The target is a ricin B lectin domain-containing protein.

Target sequence: MSGAGSLAAVGEGAYVLRNVGSGLLLEVEDGRKGSGANVRQGEEDGSPAQLWRVTEVHPGSGLRHLTNAGSGKRLDVTGASTENGANVQQWKANNYGAQEWLLEQDTAAPGTFTLTNYASGLLLEVADDSTEPGANVQQWEDRDRPGQWWRLESR

Starting minibinder sequence: MDKELSKDEAIALFFRGLQGVHAYLYDEFKDKLSEEQEDELGEILDEAEDIAEDKFYEWLGSSPNYRTSDVEAILKEFRKEVEEKAKKLLEKQ

Predicted starting complex, target first:
């Protein structure tokens, strides 16, 4: 039952998202509540800003919303951009694909996922493969790099 | 220049514009407001965005064609509403 494509391992629920390249968690900067607040990576601190509720957009589609437990806002590509390097933020729930993420497991590294934004086709990544706390998160084309790989850890 | 858009292009234009106007207005007013008034500006933006989104989706669902000017008109109303309310917020000093 290794993570060889098991969708049950990413069932609906609360998760932290740990970047494979850095070991750090996806978080809303400073625990801010507002739409437009930035998302980055940070050291695990147990705060709700690092906890994300994963829910299905449509049953069976593979698309997910990621809702921050601290703010109630969704992981969102800023400005609905389709460009490499566009920022990722939180924003109040809407019905657009910039808040919809396809989670795909890496068959060579079970338990490791890429998150592809539905509107852009680009991957969630830590900028420049940084391993530093506070480094920004953005979208970029698949470069097969550890900064684009995430472990979802149930909480 | 008024361009015909696909449905997806109209949606992308609307949200890109909405978030861009939000960022511009926040930057324009934040240094003029107290900390408490910044929170009020956030509420003004959230409410106006809901109205603009409702208008956008109603238009999207009822229109036979999607033109750039239609999306821009909705965004212009959003901007005007926030600017009027933000100016009133400043006048309460």
């Amino acid at each position: 039952m290794s993570g060889a494509g098991s969708l049950a391992a990413v069932g609906e629920g609360a998760y932290v998202l740990r970047n494979v390249g850095s070991g750090l968690l996806l978080e809303v900067e400073d625990g801010r509540k507002g739409s437009g607040a930035n998302v980055r990576q940070g050291e695990e601190d147990g705060s709700p800003a690092q906890l994300w509720r994963v829910t299905e957009v449509h049953p069976g589609s593979g698309l997910r919303h990621l809702t921050n437990a601290g703010s109630g806002k969704r992981l969102d590509v800023t400005g609905a951009s389709t460009e490499n390097g566009a920022n990722v933020q939180q924003w109040k729930a809407n019905n657009y694909g910039a808040q919809e993420w396809l989670l795909e497991q890496d068959t060579a590294a079970p338990g490791t996922f890429t998150l592809t934004n539905y509107a852009s086709g680009l991957l969630l990544e830590v900028a420049d493969d940084s391993t530093e706390p506070g480094a920004n998160v953005q979208q970029w084309e698949d470069r097969d790099r550890p900064g684009q790989w995430w472990r979802l850890e149930s909480r | 220049m008024d361009k015909e858009l696909s449905k997806d292009e109209a949606i992308a234009l609307f949200f890109r514009g909405l978030q861009g106007v939000h960022a511009y207005l926040y930057d324009e007013f934040k240094d003029k407001l107290s900390e408490e008034q910044e929170d009020e500006l956030g509420e003004i933006l959230d409410e106006a965005e809901d109205i603009a989104e409702d208008k956008f989706y109603e238009w999207l669902g009822s229109s036979p064609n999607y033109r750039t000017s239609d999306v821009e008109a909705i965004l212009k109303e959003f901007r005007k509403e926030v600017e009027e309310k933000a100016k009133k917020l400043l006048e309460k000093q």

Every structure here was modelled, and every effect on binding was judged from the modelled interface rather than measured.

## Candidate 1: H22N

The binder change H22N made predicted binding much weaker. In helix 1 of the starting design, which served as the first template, H22 lay against the target's W91. With asparagine there, the binder could not be placed reliably on the target. A histidine ring offers tryptophan a flat surface that a small amide probably could not replace.

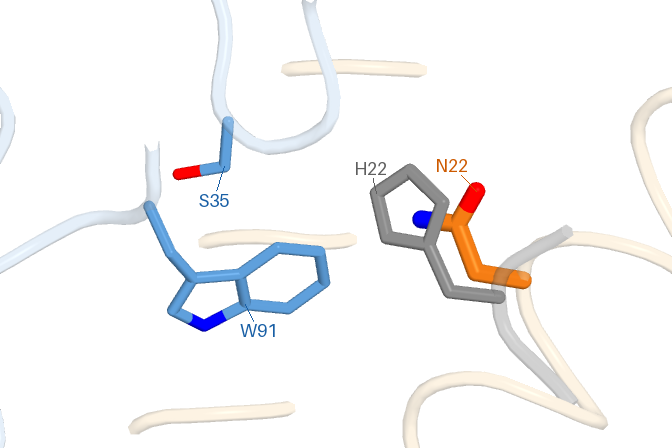
H22N, laid onto the earlier design's pose near target S35 and W91, with the old side chain gray, the new one orange and target residues blue. Only one of the repeated predictions is pictured each time, with dashes for its possible hydrogen bonds; the discussion ignores those that don't recur across predictions.

## Candidate 2: A12K and D50Q

Together, A12K and D50Q left predicted binding about the same. In helix 1, A12 had only grazed target G79 and Y96; lysine also reached A80 and T82, but just as lightly. In helix 2, glutamine replaced the salt bridge to target K92 with a hydrogen bond. Elsewhere, binder Y26 and E38 engaged target R32, and binder D46 hydrogen-bonded to target S35. These extra contacts brought no net benefit, and the template stayed.

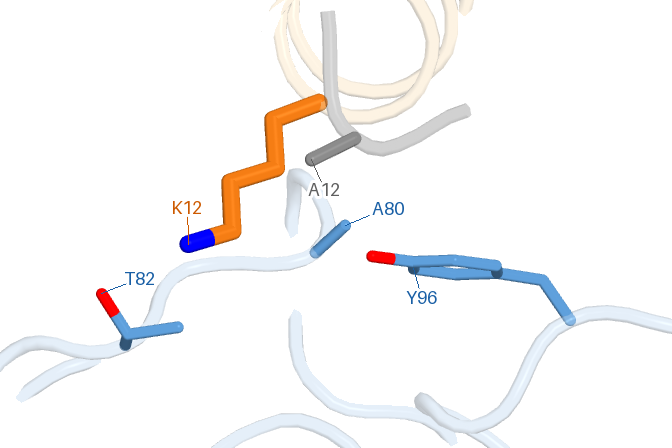
A12K beside target A80, T82 and Y96.

## Candidate 3: I11V

The calculation was indifferent to I11V in helix 1. Valine, one carbon smaller, still rested against target Y96, while binder F15 picked up contact with target G79 and A80. Either branched hydrophobic residue seemed adequate here, and I11 was retained.

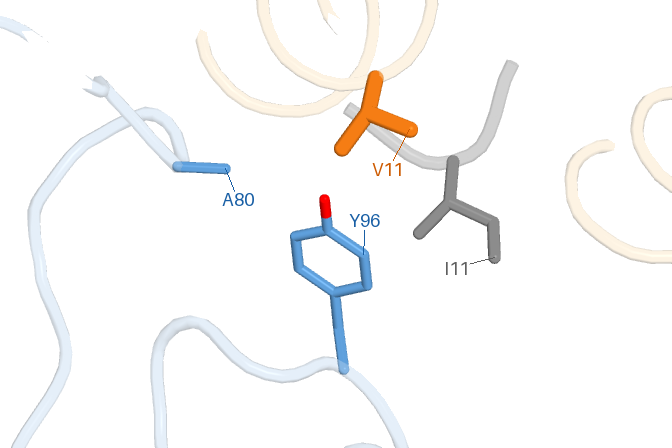
I11V with target A80 and Y96.

## Candidate 4: E53S

Predicted binding hardly moved with E53S. This helix 2 glutamate had formed a salt bridge with target K92, whereas serine made no lasting contact. The bridge appeared dispensable, perhaps because binder D50 could pair with the same lysine. The template was unchanged.

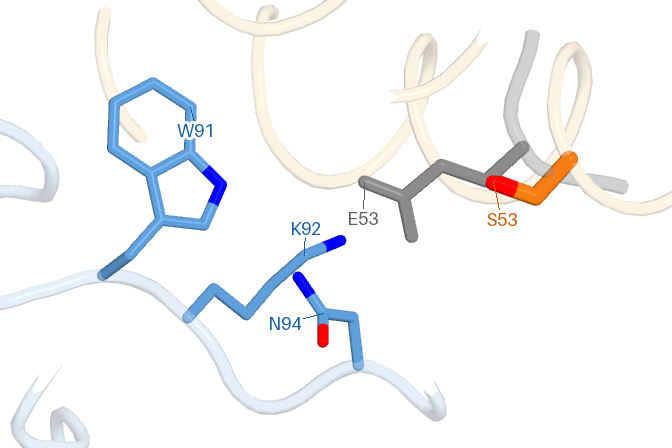
E53S near target W91, K92 and N94.

## Candidate 5: F15S

F15S was strongly disfavored by the calculation. The phenylalanine in helix 1 had covered target N94 and Y96, and without it no trustworthy binding pose emerged. Small, polar serine cannot bury a tyrosine ring as phenylalanine can, so the change likely removed a hydrophobic anchor.

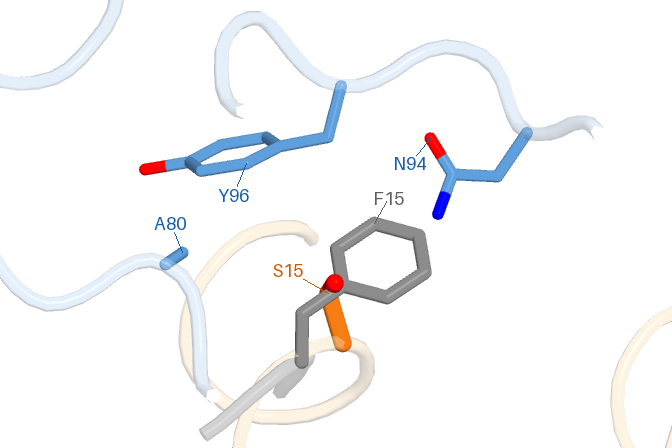
F15S facing target A80, N94 and Y96.

## Candidate 6: D50N

With D50N, predicted binding was essentially unaltered. The salt bridge to target K92 became a hydrogen bond, as it had with glutamine. A neutral polar partner apparently served this lysine about as well as a charged one. The template kept D50.

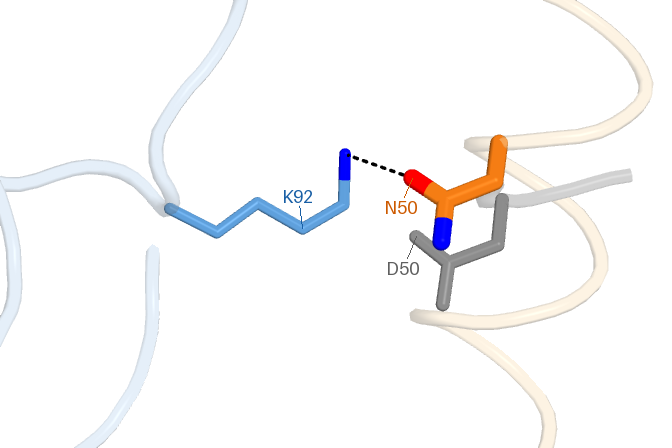
D50N next to target K92.

## Candidate 7: E81I

Predicted binding became stronger with E81I, and this candidate became the template. Neither glutamate nor isoleucine at this helix 3 position had any sustained contact with the target, so the contacts did not explain the gain. An effect on the binder's own fold was one possibility.

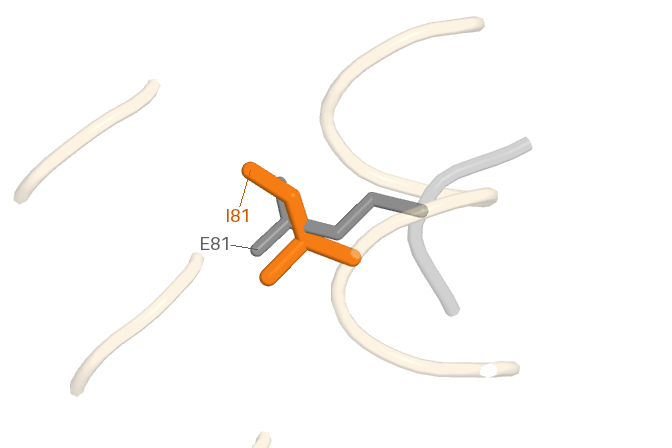
E81I, with no target residue close enough to be drawn.

## Candidate 8: E49Q

E49Q made no appreciable difference to predicted binding. This helix 2 glutamate had touched target W91 in the starting design but lay against K92 in the current template, and glutamine did likewise. Binder R16 gained a hydrogen bond to the backbone of target A80, while binder E53 lost its bridge to K92. The charge at position 49 seemed unnecessary, but the change was not adopted at this point.

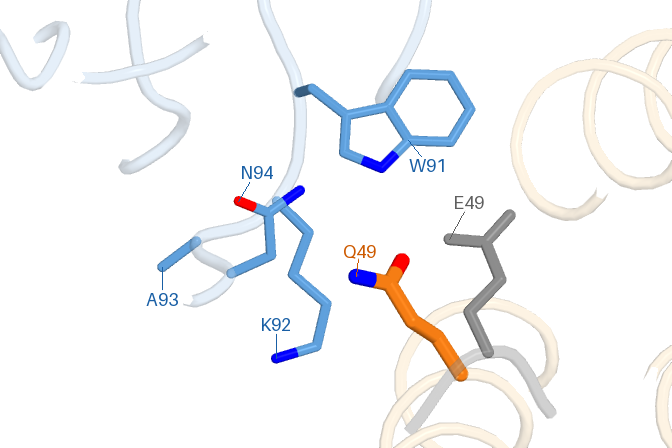
E49Q among target W91, K92, A93 and N94.

## Candidate 9: R16P and E49D

The calculation heavily disfavored R16P combined with E49D. Proline still touched target G79, as arginine had, and aspartate still touched target K92, so no lost contact accounted for the drop. Proline lacks the backbone NH needed within a helix and may have distorted helix 1, although the shorter acid at position 49 could also have contributed.

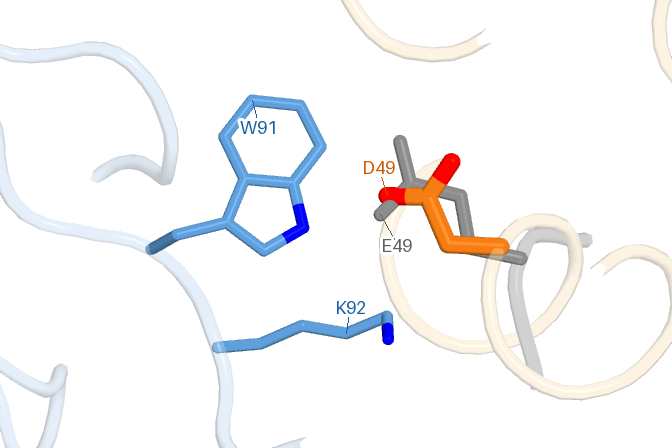
E49D near target W91 and K92.

## Candidate 10: A12L

A12L made predicted binding much stronger and was carried forward. Where alanine had only brushed target Y96, leucine settled against the ring, joining binder I11 and F15 around it. Binder R16 also gained a hydrogen bond to the backbone of target A80. Leucine probably supplied nonpolar bulk in a fitting shape, which alanine was too small to offer and the long, charged lysine had not provided.

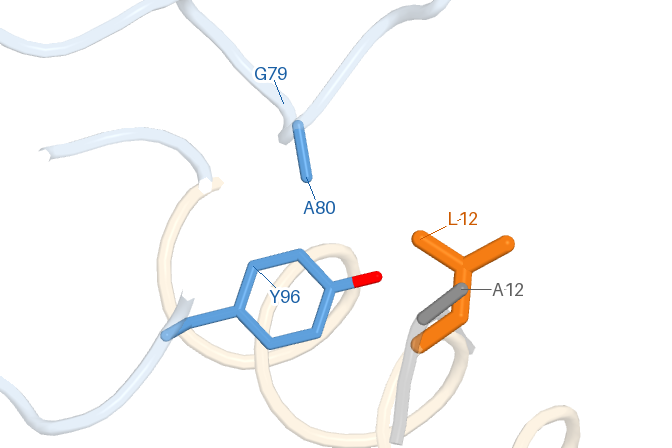
A12L alongside target G79, A80 and Y96.

## Candidate 11: E49Q and F78Y

The pair E49Q and F78Y was favored by the calculation, and both entered the template. Q49 kept its contact with target K92 and added a hydrogen bond to target W91, while binder E53 lost its bridge to K92. Position 78, in helix 3, stayed clear of the target with either ring. The new bond was a tempting explanation, but E49Q alone had been neutral on an earlier template, so neither change could be given the credit.

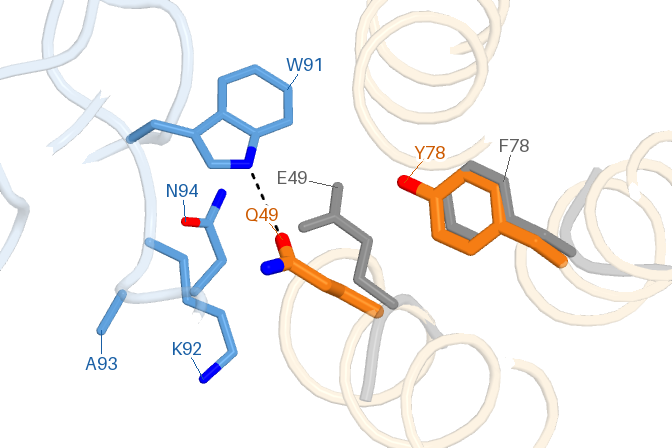
E49Q and F78Y, with target W91, K92, A93 and N94.

## Candidate 12: G42N and R67Y

Stronger predicted binding followed from G42N with R67Y, giving a new template. G42 in helix 2 had made no persistent contact, whereas asparagine reached G34 in a target loop. Position 67, in a binder loop, did not engage the target before or after. Adding a side chain at position 42 may have extended the interface or steadied the helix, but the changes were not tested separately.

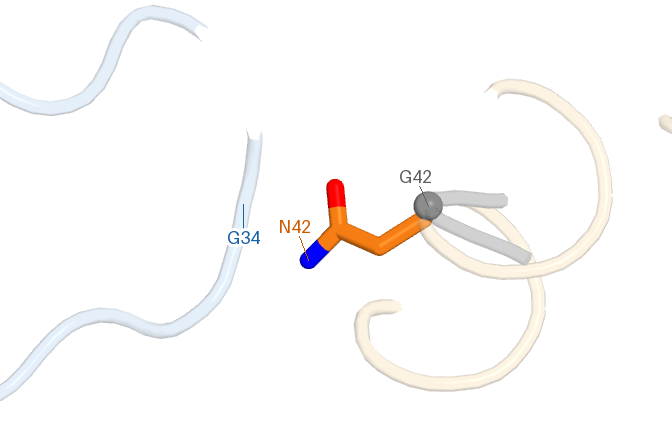
G42N beside target G34.

## Candidate 13: R79K

The calculation had no real preference between R79K and the template, which stayed. The change preserved a positive charge in helix 3, and neither side chain made lasting contact with the target.

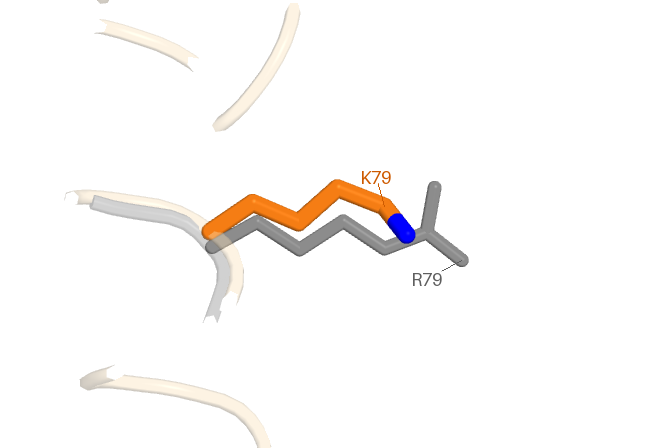
R79K, with no target residue near enough to be shown.

## Candidate 14: L12I and D46L

Predicted binding was far weaker with L12I and D46L. In the template, L12 had rested on target Y96, while D46 in helix 2 formed a salt bridge with target K73 and touched K92. The candidate yielded no dependable pose. Leucine at position 46 would put a nonpolar group beside those lysines, and isoleucine, which branches closer to the backbone, might fit Y96 less well. Either change or both could have been responsible.

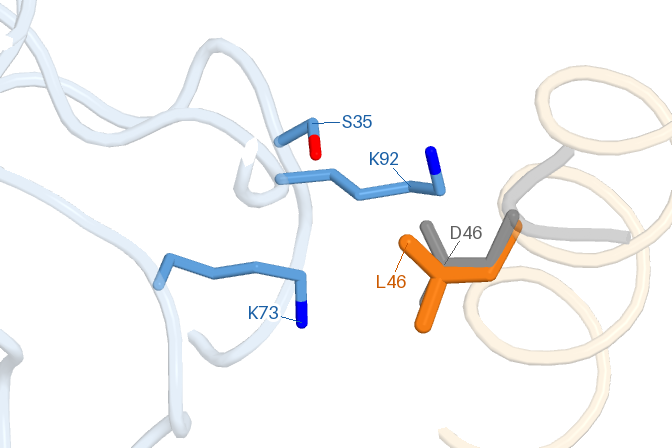
D46L near target S35, K73 and K92.

## Candidate 15: R16T and D50F

R16T together with D50F sharply weakened predicted binding. R16 had lain along target G79 and hydrogen-bonded to the backbone of G79 and A80; the shorter threonine kept only the bond to G79. Phenylalanine at position 50 lost contact with the target altogether. Unlike the tolerated amides, it offered target K92 no hydrogen bond. Both losses were plausible causes, and their shares remained unknown.

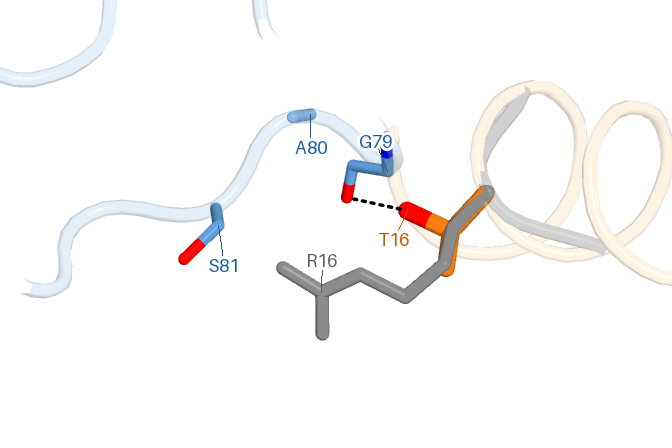
R16T by target G79, A80 and S81.

## Candidate 16: Q19Y and Q49E

Combining Q19Y with Q49E was strongly disfavored in the calculation. Q19 in helix 1 had hydrogen-bonded to target D76, Q89 and the G79 backbone while lying against W91. Tyrosine still bonded to D76, added a bond to N94 and pressed against D76, G79, A80 and W91. However, the bonds to Q89 and G79 disappeared, and binder R16 lost its hold on G79.

E49 preserved the contacts of Q49, including the hydrogen bond to W91. Suspicion therefore fell mainly on the bulky tyrosine, which could not reproduce the amide's bonding pattern, though it was never tested alone.

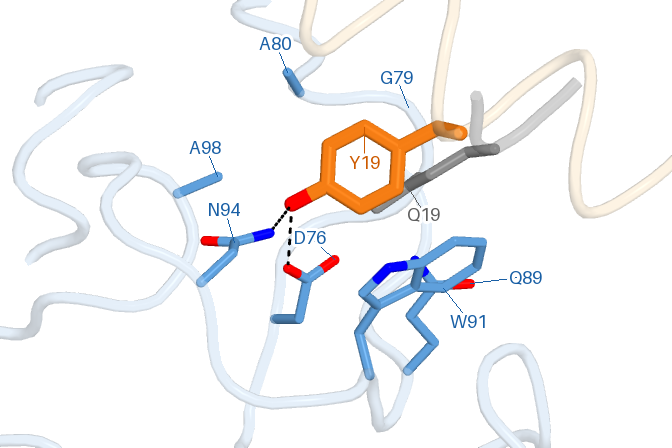
Q19Y surrounded by target D76, G79, A80, Q89, W91, N94 and A98.

## Candidate 17: D2N

D2N left predicted binding much as it was and was not kept. The position lay in the binder's N-terminal loop, where neither the acid nor the amide held any contact with the target.

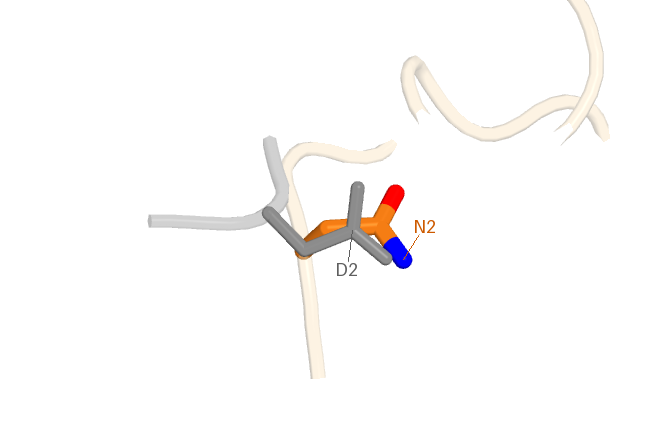
D2N, with no target residue within drawing range.

## The design and its target

Candidate 12 was the best design overall, carrying A12L, G42N, E49Q, R67Y, F78Y and E81I. Its interface was modelled with confidence, and its predicted binding was much stronger than that of the starting design.

Final sequence: MDKELSKDEAILLFFRGLQGVHAYLYDEFKDKLSEEQEDELNEILDEAQDIAEDKFYEWLGSSPNYYTSDVEAILKEYRKIVEEKAKKLLEKQ

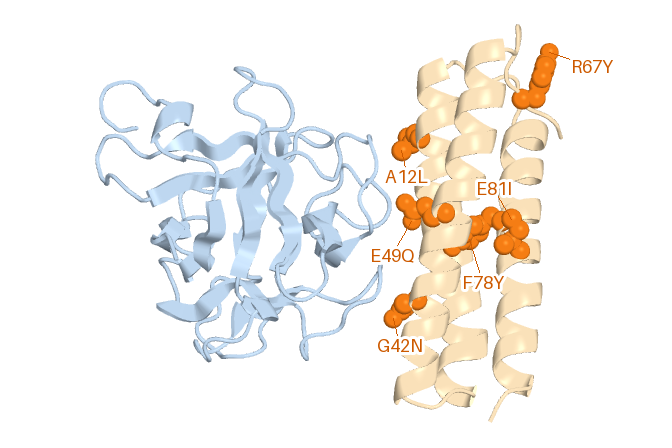
The final complex, with the target pale blue, the binder pale orange and side chains that differ from the start shown as orange spheres.

The predictions favored hydrophobic cover for target Y96 from helix 1: phenylalanine at binder position 15, leucine at 12, and isoleucine or valine at 11. Around target W91, they favored the ring of binder H22 and the amide of Q19, which also bonded to target D76, Q89 and G79. Binder R16 supplied the reach to bond with the backbone of the target's G79–A80 loop.

On helix 2, the favored designs were polar, with binder D46 facing target K73, Q49 beside W91 and K92, and N42 against G34. Position 50 accepted an acid or an amide opposite K92, and the salt bridge from E53 was expendable. The helix 3 and loop changes that were kept had no direct interface role.

The clearest things to avoid, according to the predictions, were F15S and H22N, each of which replaced a ring with a small polar group. Evidence from paired changes was less certain, but argued for caution with proline or threonine at 16, tyrosine at 19, isoleucine at 12, aspartate at 49, and hydrophobic residues at 46 or 50, opposite the target's lysines.